Antibody mutations at the surface of heterodisulfide reductase subunit A-like protein

How does an antibody cover a nonpolar patch surrounded by charge? This site on heterodisulfide reductase subunit A-like protein sets leucines and valines among lysines and glutamates. Burying the nonpolar groups is generally favorable, but a charged group stripped of water needs a new partner. All structures and binding outcomes here are computed, not measured.

Target sequence: MSERNLPGFIMCVCTGKCSGFSKMDIWDFINQVRVELPVEYAFIHPQLCEEDGDRFLADFLKAHRKLIIGACAPNMQRKMFKDAFKEAGLDIEKDAVMLDIRDMTNEKALEVVKNALKELGLEEELL

Starting antibody Fv: VH: QVQLVQSGAEVKKPGASVKVSCKAFGYNFYHYKVHWVRQAPGQGLEWVGWIVPGWDTIKYAQKFQGRVTMTRDTSISTAYMELSRLRSDDTAVYYCARRVQYNVPTGLGVWGQGTMVTVSS VL: DIQMTQSPSSVSASVGDRVTIACRASQDISNYLNWYQQRPGKAPQLLIYAATTLQSGVPSRFSGSGSGTDFTLTINSLQPEDFATYYCQQGKRTPWTFGGGTKLEIK

This is the structural model for those sequences.
């Protein structure tokens, strides 16, 4: 299996301005994703939609790894991150799976990420 | 509106091949499996396999291994299933389908209208 | 491969009746069991996933139960539009397999 078969996981947690993460223990969740799921890495950013988040993505995407992004609604993620992907020579529709994980417990959010991994054909790596 | 639209009916002779298309609308085609399921007249449902268009990962049911090829063209959001060395018992309606959403653990919630493939001499 | 056995293969019932359909898996499939309704000439439609959860838009007269190897679909107060064939399907491991179907005929 090539080193580039696994997606990276990145999460935006909205720095406490959004109650959408009130049901989640964010640090336990991201560590669970990092340790238990077939992802190359799991990263957290306080607020990817701000200017420093754009600069982070512009540098981060130079690695050209496909991502699973756990944040707000996919339409909003698309609007906010599309240009960073394009600047890196990527297409957000092709190179990112955009998940809305707000208003979820750790267990539900983990299930959603697992289902995305399964849908990418990575179910054997989940076993 | 999420929708799968399939190519029209085909009539083939034994030994020929058929290629059925499934055009996707209203969702991100790259990241959802496209499943293929067939149904012989008056019979039940039989899973053929799936392809993940953006990851080019594929799984075929063992029964069809060596005769089925699943491909896609991501530029037009279209999946294809080709079945070769057709036999009369391959006569069936062929469906493409995908799951509902990631928060639904399994289940094929979106189906194409079906493509009738008739194999007769 | 996991074999899925449905019973009965057909049932005749009247509007308002309660109908149950059984589905048995040859191996433990936990709750990875889906139910589909197929009307004549139409594609199947998902009714229930994860053994017990109703798909959006499905009337509450449908319910699913079971886990492991034995599953049941129940239709309370049968309606004329429920005339169809019903399939169970396991999604635990490939190849995904379907039950043989249960044709529901209204008297």

The prefixes H: and L: mark the antibody's heavy and light chains, and target residues have no prefix. Numbering runs sequentially along each chain. Each mutant is made from, and compared with, the best design so far, called the baseline.

1. What does L:Tyr32→Lys do in CDR-L1? Result: Computed binding goes down sharply, and the baseline stands. The tyrosine only grazes Lys118, and the mutant cannot be placed reliably on the target. A second positive charge may repel Lys118, but so slight a contact does not fully explain so large a loss.

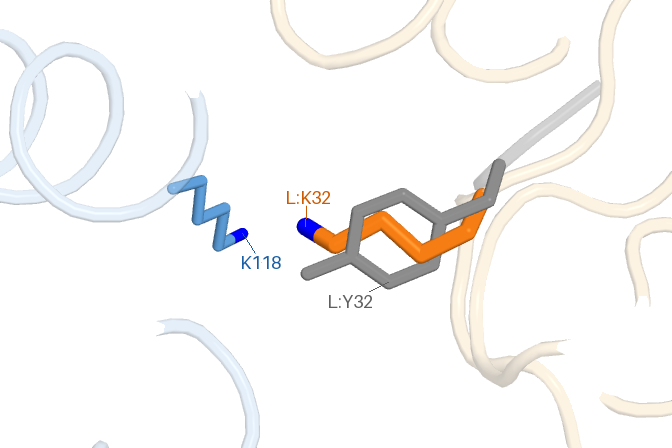
L:Tyr32→Lys near Lys118, with the old side chain in gray, the new one in orange and the target in blue. In every panel, a dashed line is a polar contact in that particular model; only those that persist from model to model count as bonds in the text.

2. How does L:Lys92→Ser fare in CDR-L3? Result: Predicted binding is essentially unchanged. Neither residue keeps a steady contact with the target, which probably explains why losing length and charge matters little here. The mutation is not carried forward.

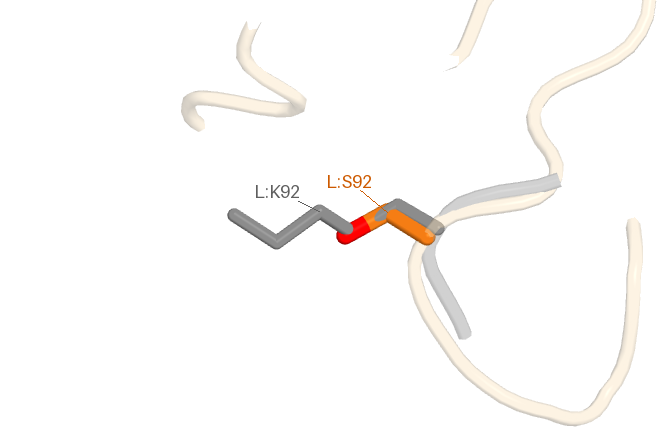
L:Lys92→Ser, with no target residue near enough to draw.

3. What follows from H:Val52→Leu/H:Trp55→Phe in CDR-H2? Result: The mutant is expected to be a much weaker binder and is set aside. In the baseline, both residues rest against Leu120, and the tryptophan also covers Pro7 and Lys66. Enlarging one side chain while shrinking the other may spoil their joint fit, but the mutant has no dependable pose, and this pair cannot separate the two effects.

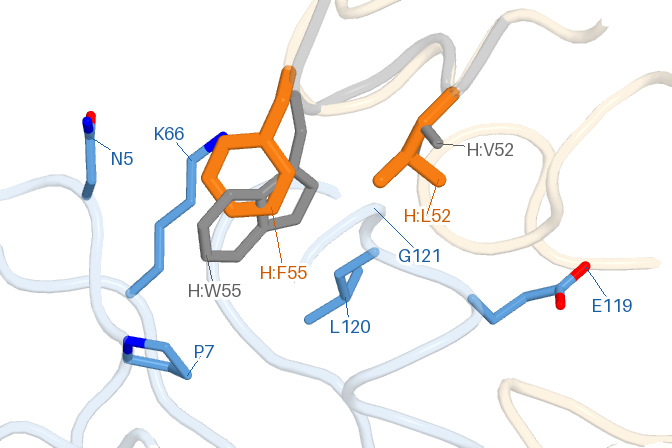
H:Val52→Leu/H:Trp55→Phe laid onto the baseline pose, near Pro7, Lys66 and Leu120.

4. What about H:Trp55→Phe alone? Result: Predicted binding is greatly reduced, so tryptophan stays. The new contacts are uncertain, but a single ring is plausibly too small to span Pro7, Lys66 and Leu120 as the indole does. This mutation could account for the previous loss by itself, leaving the effect of H:Leu52 unknown.

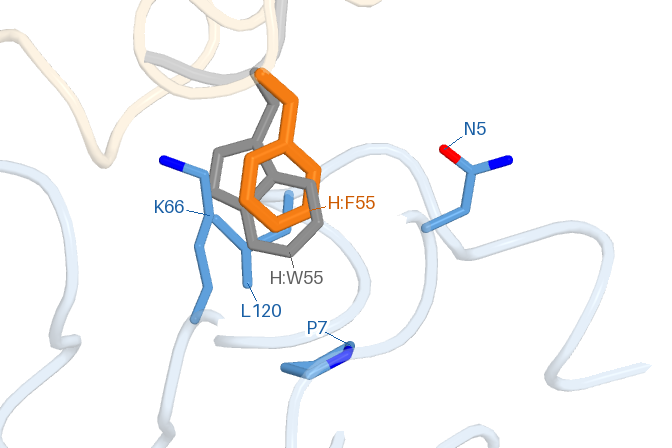
H:Trp55→Phe beside Asn5, Pro7, Lys66 and Leu120.

5. What happens with H:Trp55→Tyr/H:Tyr102→Asn, in CDR-H2 and CDR-H3? Result: The modelled interface deteriorates severely, and neither mutation is kept. H:Tyr102 lies across Val97, Leu99, Ala116 and Glu119, a surface that a short, polar asparagine would struggle to cover. The indole at H:55 is also gone. Either loss could be responsible, and no trustworthy pose emerges.

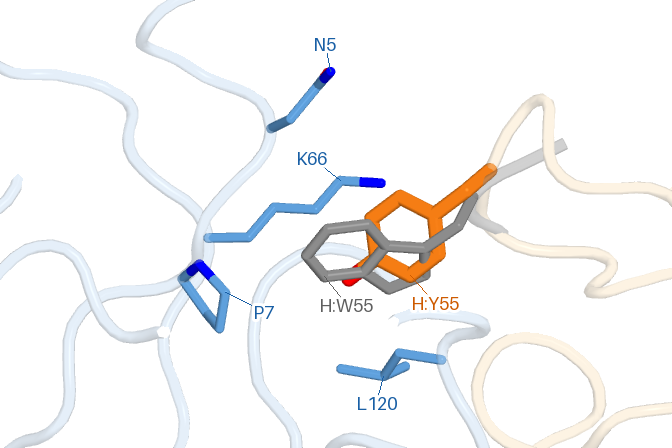
H:Trp55→Tyr laid onto the baseline pose, near Pro7, Lys66 and Leu120.

6. How does H:Tyr30→Asn in CDR-H1 affect the design? Result: Computed binding goes down steeply, and tyrosine is retained. Its ring leans on Glu93 and Lys94, charged residues whose methylene groups still offer nonpolar surface. Asparagine probably covers too little of that surface, although its own contacts cannot be assigned.

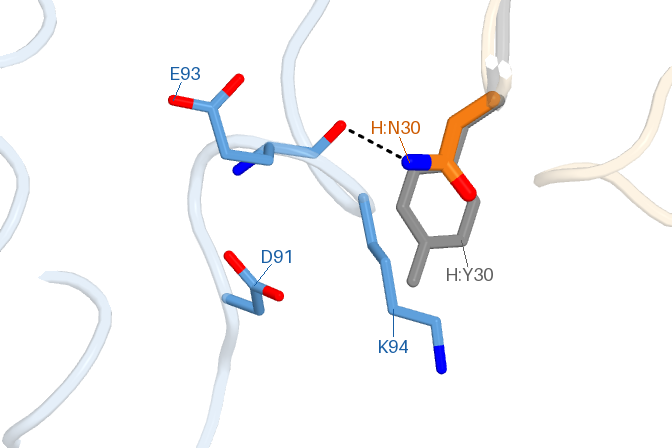
H:Tyr30→Asn beside Asp91, Glu93 and Lys94.

7. What is the effect of H:Lys33→Val in CDR-H1? Result: It is expected to reduce affinity greatly and is dropped. The lysine forms a salt bridge with Glu123, hydrogen-bonds to the backbone of Lys118 and lies against Glu119, to which its own backbone also bonds. The mutant's placement is unresolved, but valine lacks both the reach and the amino group that the side-chain interactions appear to require.

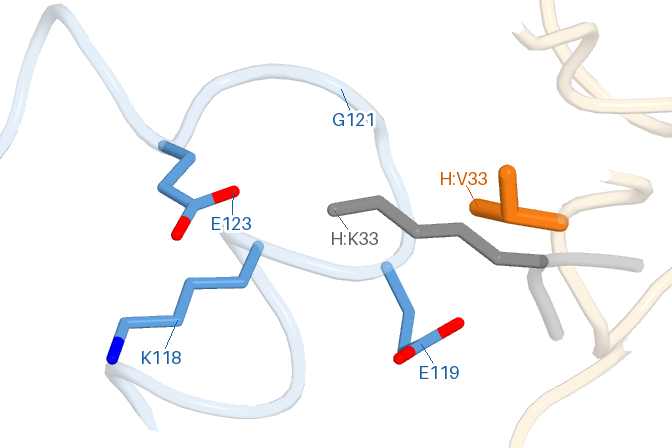
H:Lys33→Val near Lys118, Glu119 and Glu123.

8. What does H:His31→Phe do in the same loop? Result: Predicted binding is strongly reduced, and the baseline holds. Histidine hydrogen-bonds to the backbones of Glu93 and Ala96 while nestling among Lys94, Ala96, Val97 and Leu120. Phenylalanine is larger and has no ring nitrogens, so it may crowd the site and leave backbone groups unpaired. There is no reliable pose to confirm this.

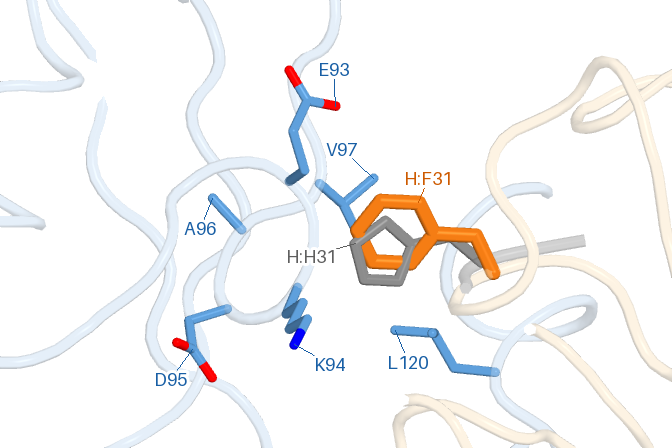
H:His31→Phe among Glu93, Lys94, Ala96, Val97 and Leu120.

9. How does H:Tyr30→Asp compare with the baseline? Result: This mutant is expected to be a far weaker binder and is discarded. As with asparagine, its position on the target is uncertain. Aspartate might repel Glu93, but the neutral amide also does poorly, so losing the ring against Glu93 and Lys94 is the simpler inference.

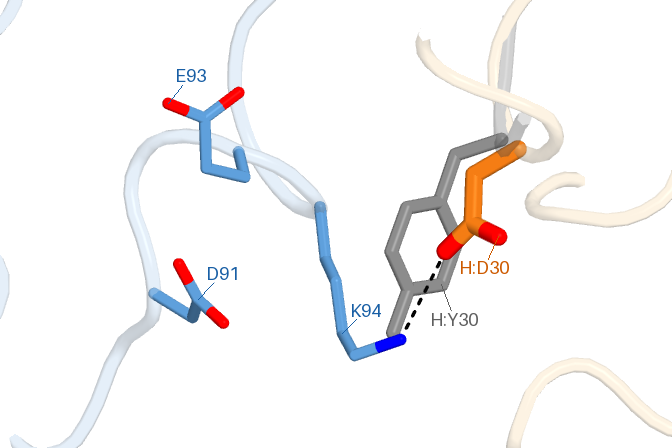
H:Tyr30→Asp beside Asp91, Glu93 and Lys94.

10. What comes of H:Lys33→Tyr/H:Val104→Thr, in CDR-H1 and CDR-H3? Result: Computed binding goes down by a wide margin, and both original residues stay. Tyrosine cannot reproduce the lysine's salt bridge with Glu123, whereas the valine merely brushes Asn115. That makes H:33 the likelier cause, though neither mutation is tested alone and the new contacts are unclear.

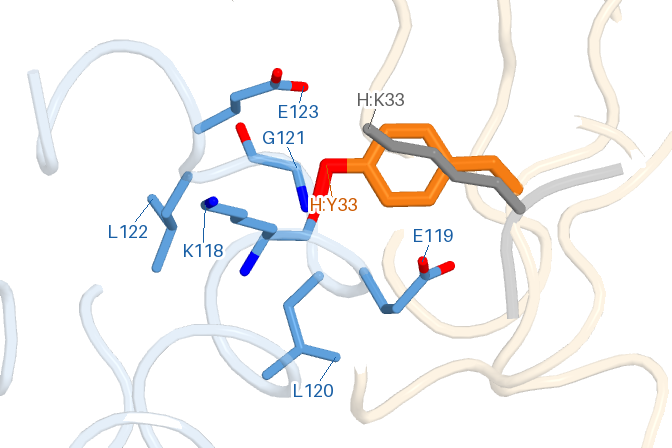
H:Lys33→Tyr beside the target stretch from Lys118 to Glu123.

11. How does the design respond to H:Val52→Tyr in CDR-H2? Result: The modelled interface deteriorates badly, so valine remains. This compact residue meets Leu120, as does H:Trp55. A bulky phenol may not fit the same space, although the mutant's pose is too uncertain to establish a clash.

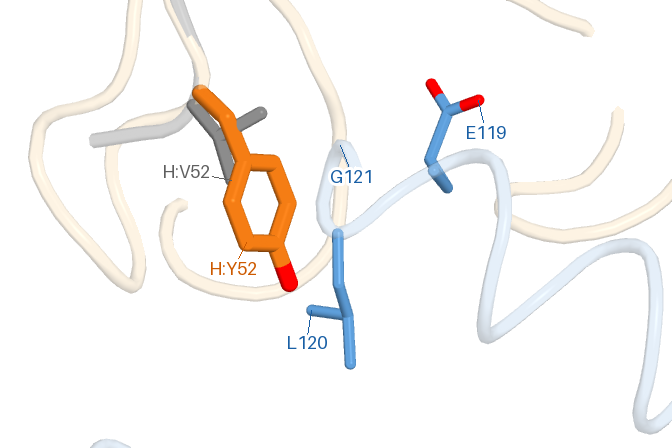
H:Val52→Tyr laid onto the baseline pose, near Glu119, Leu120 and Gly121.

12. What does H:Val104→Ser do in CDR-H3? Result: Predicted binding is about the same, and the baseline is kept. Where valine hardly reaches Asn115, the serine's backbone hydrogen-bonds to it. Elsewhere, H:His31 loses its contact with Leu120, so the gain and loss may cancel.

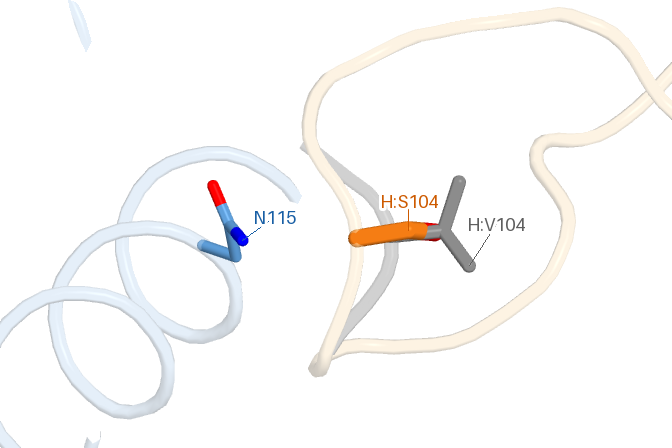
H:Val104→Ser next to Asn115.

13. What happens with H:Tyr102→His in the same loop? Result: The mutation is expected to reduce affinity sharply and is not adopted. Tyrosine covers Val97, Leu99, Ala116 and Glu119, and its backbone bonds to Asn115. Histidine gives no settled pose. Its smaller, more polar ring probably suits this largely nonpolar patch poorly.

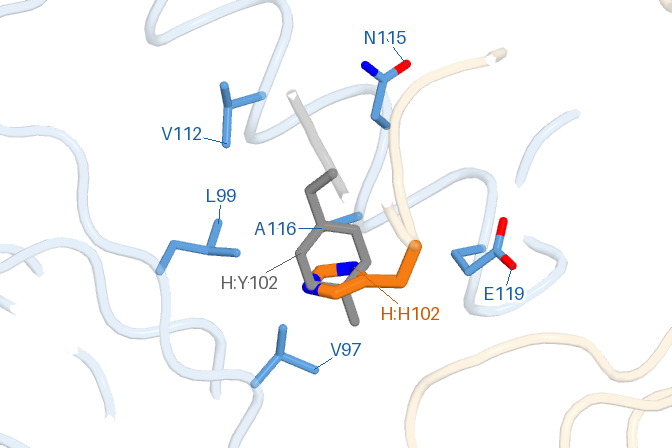
H:Tyr102→His laid onto the baseline pose, near Val97, Leu99, Asn115, Ala116 and Glu119.

14. How does H:Tyr32→Phe fare in CDR-H1? Result: Computed binding goes up, and this mutant becomes the baseline. Both rings sit against Glu119, so the contacts do not explain the gain. One possibility is that removing the hydroxyl avoids the cost of partly burying a polar group.

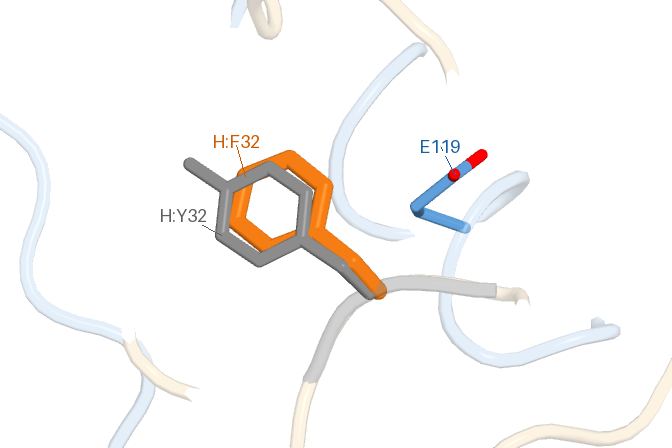
H:Tyr32→Phe next to Glu119.

15. What follows from H:Tyr102→Phe/H:Pro105→Ile in CDR-H3? Result: Predicted binding is improved, and both mutations join the baseline. Phenylalanine keeps the contacts with Val97, Leu99, Ala116 and Glu119 and adds Leu120, while giving up its packing and backbone hydrogen bond with Asn115. Isoleucine settles against Asn115, where proline only skims that residue and Glu111. Elsewhere, H:Trp55 gains Leu122, H:Thr57 gains Gly121 and H:Asn103 gains Val112. In exchange, packing is lost between H:His31 and Ala96 and between H:Phe32 and Glu119, as is the H:Lys33 salt bridge. Broader nonpolar contact may outweigh these losses, but neither mutation can be credited alone.

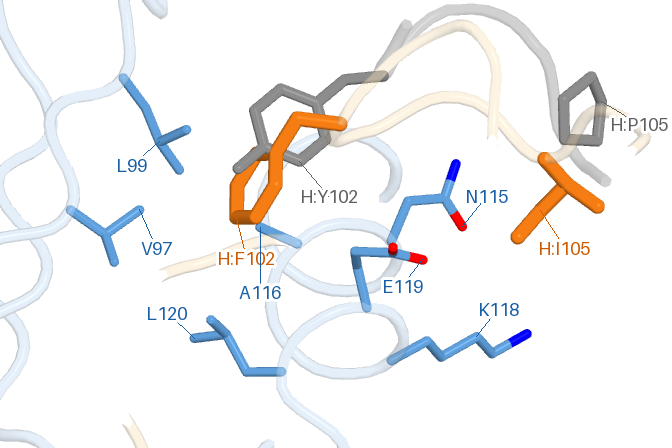
H:Tyr102→Phe/H:Pro105→Ile, with the old binder laid onto the new pose, near Val97, Leu99, Asn115, Ala116, Glu119 and Leu120.

The best design overall carries H:Tyr32→Phe/H:Tyr102→Phe/H:Pro105→Ile. It is expected to be a much stronger binder than the start, and its interface is modelled with moderate confidence.

Final sequence: VH: QVQLVQSGAEVKKPGASVKVSCKAFGYNFYHFKVHWVRQAPGQGLEWVGWIVPGWDTIKYAQKFQGRVTMTRDTSISTAYMELSRLRSDDTAVYYCARRVQFNVITGLGVWGQGTMVTVSS VL: DIQMTQSPSSVSASVGDRVTIACRASQDISNYLNWYQQRPGKAPQLLIYAATTLQSGVPSRFSGSGSGTDFTLTINSLQPEDFATYYCQQGKRTPWTFGGGTKLEIK

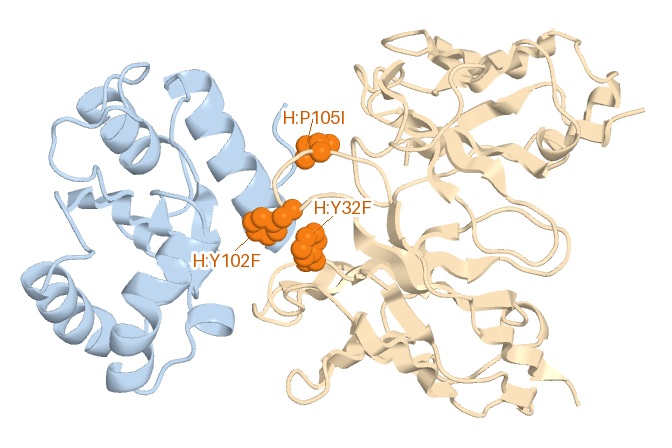
The final complex, with the target in pale blue, the antibody in pale orange and the side chains that differ from the start as orange spheres.

What does this target want from a binder? The predictions favor an interface carried by the heavy chain, with nonpolar side chains gathered around Leu120: a compact valine at H:52, a broad tryptophan at H:55 and a six-membered aromatic ring at H:102 that also covers Val97, Leu99 and Ala116. They favor phenylalanine there together with isoleucine at H:105, and phenylalanine over tyrosine at H:32.

For the polar surroundings, they favor histidine at H:31 and lysine at H:33, both bonded to the target's backbone, and tyrosine at H:30 across Glu93 and Lys94. H:Asn28 bonds to Glu93 and H:Arg99 pairs with Glu119, though neither is varied here. The predictions weigh against short polar residues at H:30, phenylalanine at H:31 or H:55, valine at H:33, tyrosine at H:52, histidine at H:102 and lysine at L:32.